Designing a small binder for a Streptomyces CopG-family ribbon-helix-helix protein

Target: MQHAGKSAVFPADKKIRATLVLHPDDVERKFYEELVTEMGIAGAQVLREALHELYKRETKRKEREARRKAKQAAGMTTEELPKAG

Starting binder, 67 residues: SEEARRLLTQALLMAREDPERARRITEQALRILEAEDDDSDEMMELRFRGDLTLVMVRKLEAIQANQ

The predicted pose of the binder on its target:
């Protein structure tokens, strides 16, 4: 079910498999390896936490954007009244 | 954006040496990315990499604080 051709469709009865590729030249790769191998941190949990942070931040960003656009639209409607001509 | 990418790279390179500063620089980069109205796949990947950096730096900061 892709509208506008942007989003993938995720069947509710199937798990999602997502891949993050960390190339040898990525600075994140070295840091991630150190946390997992030297410090014993569960790598999958790091990725889940990062996704959670992204979701929270994006939700707030979209909400702020929607309020800004609503305020902008109200301002444009006011400015289009005959007094501005 | 190029500035946010530069800040994230800077944060990762200093994270073992000074994780508190690395966290603040990462937060600065995330504020830049949050302010941009770009929803492209490239920007969304960068936003994810920023939050990945934040999580990793926070964990290193916590580990060093317990030593």
């Amino acid at each position: 079910m892709q509208h506008a051709g942007k989003s993938a469709v995720f069947p509710a009865d199937k798990k999602i498999r997502a891949t993050l590729v960390l190339h040898p030249d990525d600075v994140e790769r070295k840091f991630y390896e150190e946390l997992v191998t030297e410090m014993g941190i569960a790598g999958a949990q790091v990725l889940r936490e990062a996704l959670h942070e992204l979701y929270k931040r994006e939700t707030k960003r979209k909400e702020r954007e929607a309020r800004r656009k609503a305020k902008q639209a109200a301002g444009m409607t006011t400015e289009e009244l005959p007094k501005a001509g | 954006s190029e500035e946010a990418r530069r800040l994230l790279t800077q944060a990762l390179l200093m994270a073992r040496e000074d994780p508190e500063r690395a966290r603040r620089i990462t937060e600065q980069a995330l504020r830049i990315l949050e302010a941009e109205d770009d929803d492209s796949d490239e920007m969304m990947e960068l936003r994810f990499r920023g939050d990945l950096t934040l999580v990793m730096v926070r964990k290193l900061e916590a580990i060093q604080a317990n030593q």

The target's site is mostly helical, with a hydrophobic surface including Phe31, Leu35, Val46 and Ala50 beside a charged stretch from Glu53 to Arg68. The binder meets it mainly through its third helix. All structures and binding outcomes here are computer predictions, not measurements.

Each variant is built on, and compared with, the best so far, called the working design. Edited residues belong to the binder, and their contact partners to the target.

1. Problem: Leucine 33 to glutamine alters a residue with no steady contact, and aspartate 39 to glutamate one salt-bridged to target Arg61 and Lys62. Do they loosen the hold? Solution: No, the predicted hold is about the same, and neither is kept. Glu39 retains both bridges, so the extra length probably matters little.

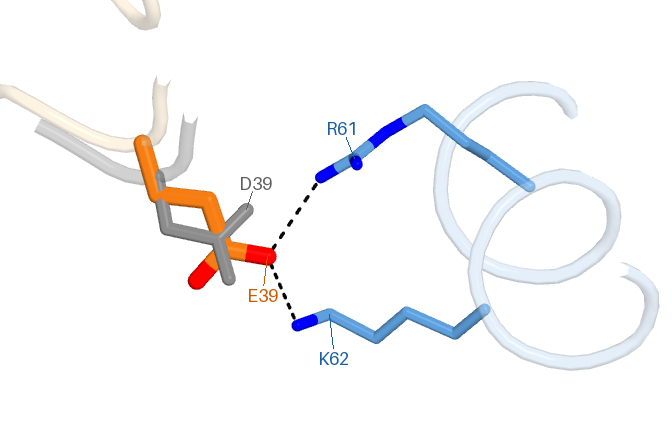
Aspartate 39 to glutamate near target Arg61 and Lys62, with old side chains gray, new ones orange and target residues blue. Only one of the repeated predictions is pictured each time, with dashes for its possible hydrogen bonds; the description keeps to bonds found in a majority of the models.

2. Problem: Glutamate 34 touches target Arg61 and Arg64, and isoleucine 63 rests on Met39. Is changing them to aspartate and alanine, respectively, an upgrade? Solution: No, a predicted sidegrade, so neither is kept. Asp34 still pairs with Arg64 while Ala63 only grazes Met39, suggesting that the lost packing is dispensable here.

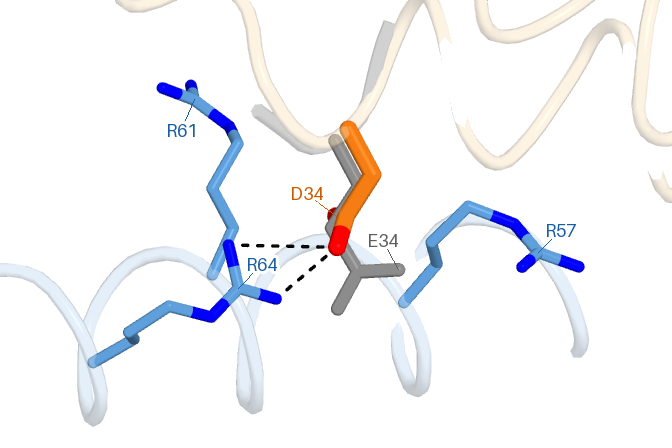
Glutamate 34 to aspartate, with target Arg57, Arg61 and Arg64.

3. Problem: Glutamate 34 to aspartate returns with valine 55 to asparagine, where valine lies against target Val46, Glu49 and Ala50. Gain, loss or neutral? Solution: A large predicted loss, with no reliable binding position. Since Asp34 was tolerated before, the likely cause is burying polar asparagine against hydrophobic neighbors.

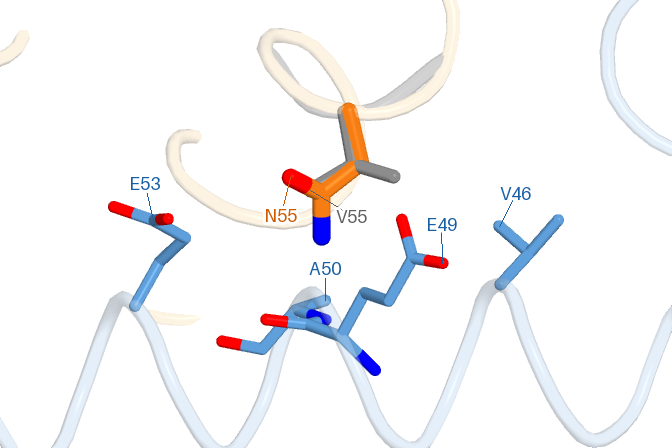
Valine 55 to asparagine, overlaid on the earlier pose, with target Val46, Glu49 and Ala50.

4. Problem: Binder Leu12 touches target Val27, Glu28 and Phe31; Arg47 bridges to Glu58; Leu52 touches Ala50. What would you expect from leucine 12 to glutamate, arginine 47 to phenylalanine and leucine 52 to phenylalanine? Solution: Expect much weaker binding, with no trustworthy pose. Placing an acid beside Glu28 or removing the bridge could each hurt.

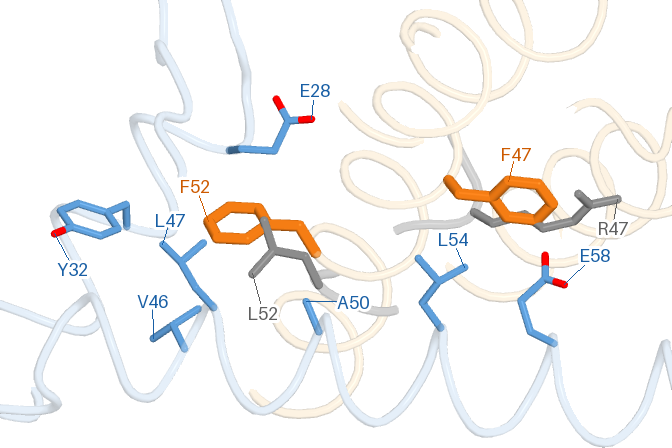
Phenylalanines at 47 and 52, with target Tyr32, Ala50 and Glu58.

5. Problem: Leucine 52 to threonine alters the contact with target Ala50, and leucine 60 to phenylalanine that with Phe31 and Met39. Is the hold reduced? Solution: Yes, sharply in the prediction, and the placement becomes uncertain. Threonine may offer too little hydrophobic surface, or the ring may crowd its neighbors.

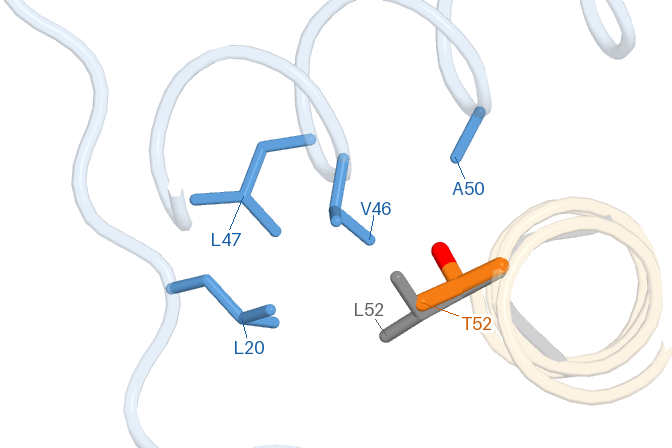
Leucine 52 to threonine, overlaid on the earlier pose, with target Leu20, Val46, Leu47 and Ala50.

6. Problem: Glutamate 34 touches target Arg61 and Arg64, leucine 52 touches Ala50, and valine 57 has no steady partner. Are aspartate, phenylalanine and isoleucine, respectively, an upgrade? Solution: Yes, a predicted upgrade, and all three enter the working design. Phe52 reaches target Leu20, Leu22, Glu28, Tyr32, Val46, Leu47 and Ala50, while Asp34 and Ile57 make only glancing contacts. Filling this largely hydrophobic pocket probably helps most, and suggests variant 4 suffered from its other edits.

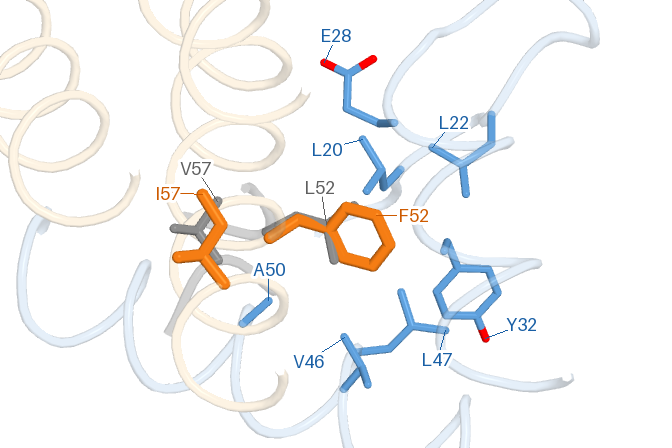
Leucine 52 to phenylalanine and valine 57 to isoleucine, with target Leu20, Leu22, Tyr32 and Leu47.

7. Problem: Binder Asp51 bridges to target Arg57, Met56 lies against Phe31, Tyr32 and Leu35, and Ile63 touches Met39 and Ile41. Are aspartate 51 to glycine, methionine 56 to glutamate and isoleucine 63 to valine a gain, loss or neutral? Solution: A large predicted loss, without a credible pose. Glutamate would bury a charge, and glycine may destabilize the helix.

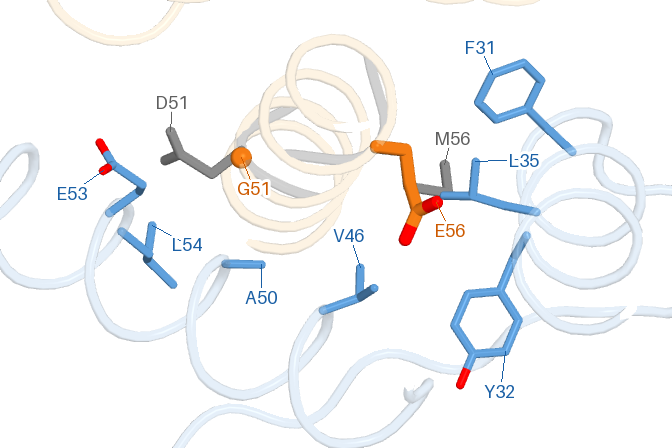
Glu56 and Gly51, overlaid on the earlier pose, with target Phe31, Tyr32, Leu35 and Glu53.

8. Problem: Binder Leu13 touches target Val27, Asp51 pairs with Arg57, and Leu60 meets Phe31 and Met39. What follows from leucine 13 to lysine, aspartate 51 to glutamate and leucine 60 to alanine? Solution: Expect far weaker binding and no dependable pose. Giving up two hydrophobic contacts is a plausible cause.

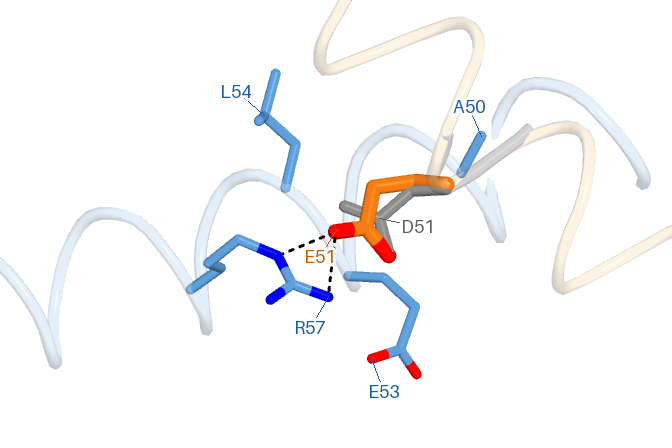
Aspartate 51 to glutamate, with target Glu53, Leu54 and Arg57.

9. Problem: Arginine 16 bridges to target Glu34 and Glu38, and aspartate 37 sits near like-charged Glu65. Do arginine 16 to lysine and aspartate 37 to glutamate weaken the hold? Solution: No, the predicted hold becomes firmer, and both join the working design. Lys16 keeps only the Glu34 bridge, while Glu37 gains one to Arg68. Its longer reach may explain the improvement, though neither edit is tested alone.

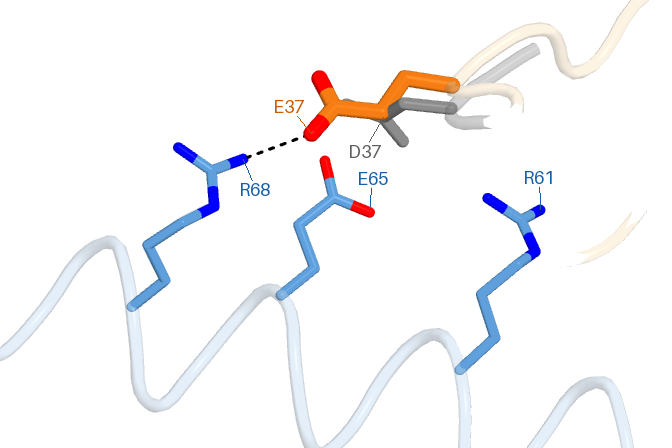
Aspartate 37 to glutamate, with target Arg61, Glu65 and Arg68.

10. Problem: Binder Arg47 pairs with target Glu58, Val55 touches Val46 and Ala50, and Lys59 pairs with Glu49. Are arginine 47 to phenylalanine, valine 55 to isoleucine and lysine 59 to arginine an upgrade? Solution: No, a steep predicted downgrade, with no convincing placement. The Glu58 bridge is forfeited, and the larger residues at 55 and 59 may fit poorly.

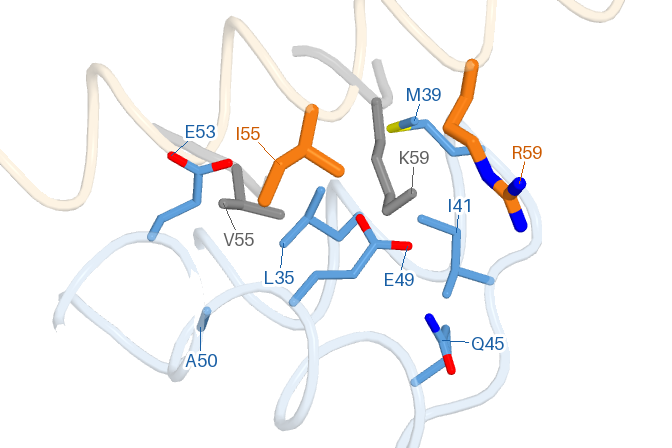
Ile55 and Arg59, with target Ile41, Glu49 and Ala50.

11. Problem: Arginine 47 to lysine alters a residue touching target Glu58 and Arg61, and phenylalanine 52 to leucine alters the pocket's occupant. Gain, loss or neutral? Solution: A large predicted loss. Lys47 keeps the Glu58 bridge but stops packing against Arg61, and Leu52 reaches only Ala50. The vacated pocket is the likelier cause.

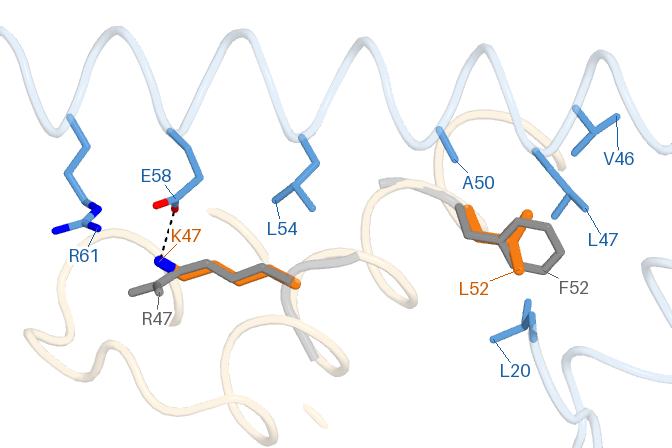
Leu52 and Lys47, with target Leu20, Ala50, Glu58 and Arg61.

12. Problem: Binder Met44 touches target Glu58, Glu45 touches Thr19 and hydrogen-bonds to the Val21 backbone, and Leu54 grazes Arg57. What follows from methionine 44 to leucine, glutamate 45 to aspartate and leucine 54 to glutamine? Solution: Expect weaker binding. Leu44 shifts to target Leu54 and Gln54 hydrogen-bonds to Arg57, but Asp45 loses the backbone bond, probably because it is too short.

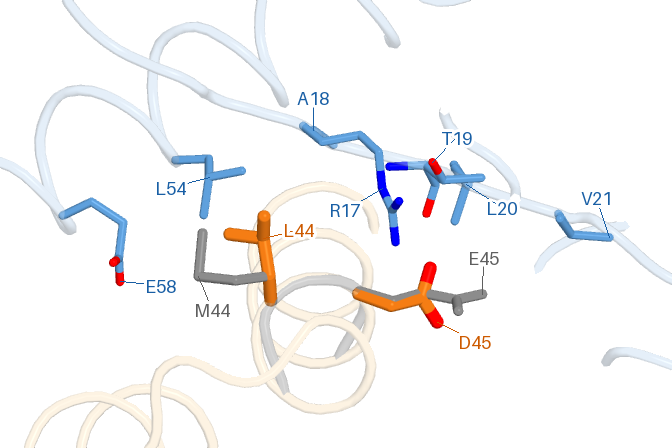
Leu44 and Asp45, with target Thr19, Val21, Leu54 and Glu58.

13. Problem: Binder Leu30 touches target Arg57, Lys59 meets Ile41, Val46 and Glu49, and Gln64 has no steady partner. Do leucine 30 to isoleucine, lysine 59 to tyrosine and glutamine 64 to alanine reduce the hold? Solution: Yes, the predicted hold falls greatly. Packing at these positions survives, but Tyr59 trades the Glu49 salt bridge for a hydrogen bond. Losing that charge may matter, though the contacts hardly explain so large a drop.

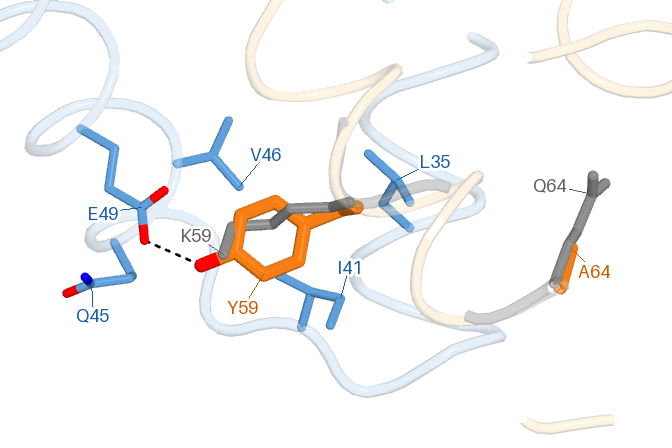
Tyr59 and Ala64, with target Ile41, Val46 and Glu49.

14. Problem: Binder Glu45 engages target Thr19 and Val21, while Leu60 spans Phe31 and Met39. Are glutamate 45 to glutamine and leucine 60 to isoleucine an upgrade? Solution: No, a major predicted downgrade. Ile60 loses Met39, and both Gln45 and binder Arg49 lose their bonds to the Val21 backbone. Both patches apparently depend on a precise fit.

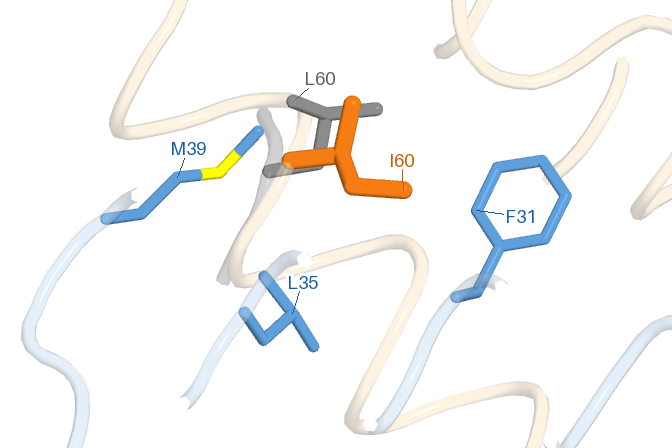
Leucine 60 to isoleucine, with target Phe31, Leu35 and Met39.

15. Problem: The backbone of binder Glu36 hydrogen-bonds to target Arg61, and Arg47 bridges to Glu58. Are glutamate 36 to glutamine and arginine 47 to tyrosine a gain, loss or neutral? Solution: A large predicted loss, leaving the pose in doubt. Glutamine could preserve a backbone bond, so suspicion falls on tyrosine, which cannot supply the salt bridge.

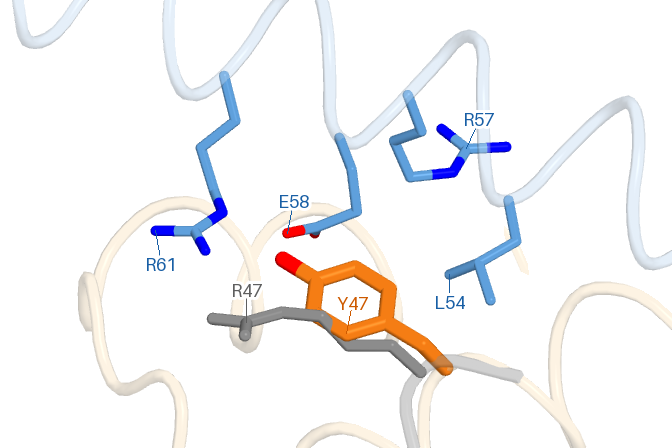
Arginine 47 to tyrosine, overlaid on the earlier pose, with target Glu58 and Arg61.

16. Problem: Binder Glu45 and Arg49 bond to the target's Val21 backbone, Arg49 also bridges to Asp26 and Glu28, and Asp51 to Arg57. What follows from glutamate 45 to aspartate, arginine 49 to tyrosine and aspartate 51 to serine? Solution: Expect weaker binding. Tyr49 hydrogen-bonds to Glu28 and Ser51 touches Glu53 and Leu54, which probably cannot repay those lost bridges and backbone bonds.

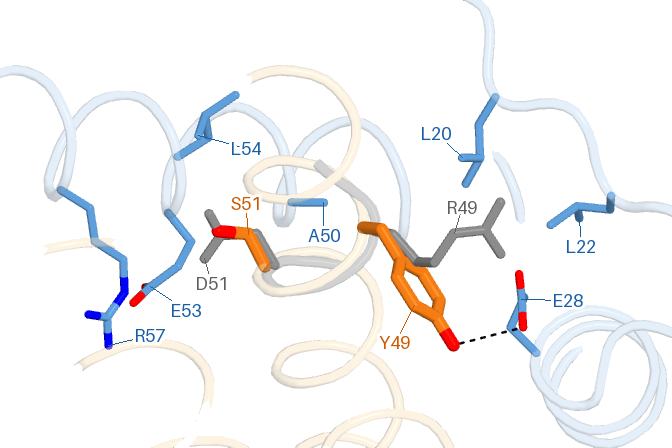
Tyr49 and Ser51, with target Glu28, Glu53, Leu54 and Arg57.

The best design is variant 9, carrying Lys16, Asp34, Glu37, Phe52 and Ile57. It has a confidently modelled interface and is predicted to bind far better than the start.

Final binder: SEEARRLLTQALLMAKEDPERARRITEQALRILDAEEDDSDEMMELRFRGDFTLVMIRKLEAIQANQ

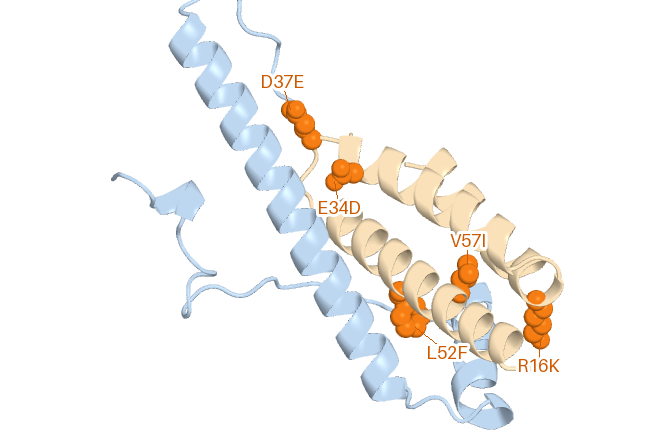
The final complex, target pale blue and binder pale orange, with side chains that differ from the start as orange spheres.

The predictions favor a closely fitted hydrophobic face on the binder's third helix. Phe52 fills the pocket around target Leu20, Leu22, Tyr32 and Leu47, flanked by binder Phe48, compact Val55, Met56 and Leu60. Binder Leu12 and Leu13 add cover over target Val27.

Around that core, they favor complementary charges with enough reach: binder Arg47 to target Glu58, Arg49 to Asp26 and Glu28, Lys59 to Glu49, Asp51 to Arg57, and Glu37 to Arg68. Binder Glu45 and Arg49 also hold the target's Val21 backbone.

They disfavor polar residues in the core, a smaller side chain at 52, reshaping Leu60, shortening Glu45, and aromatics in place of the basic residues at 47, 49 and 59. Because every variant combines edits, each preference remains an inference.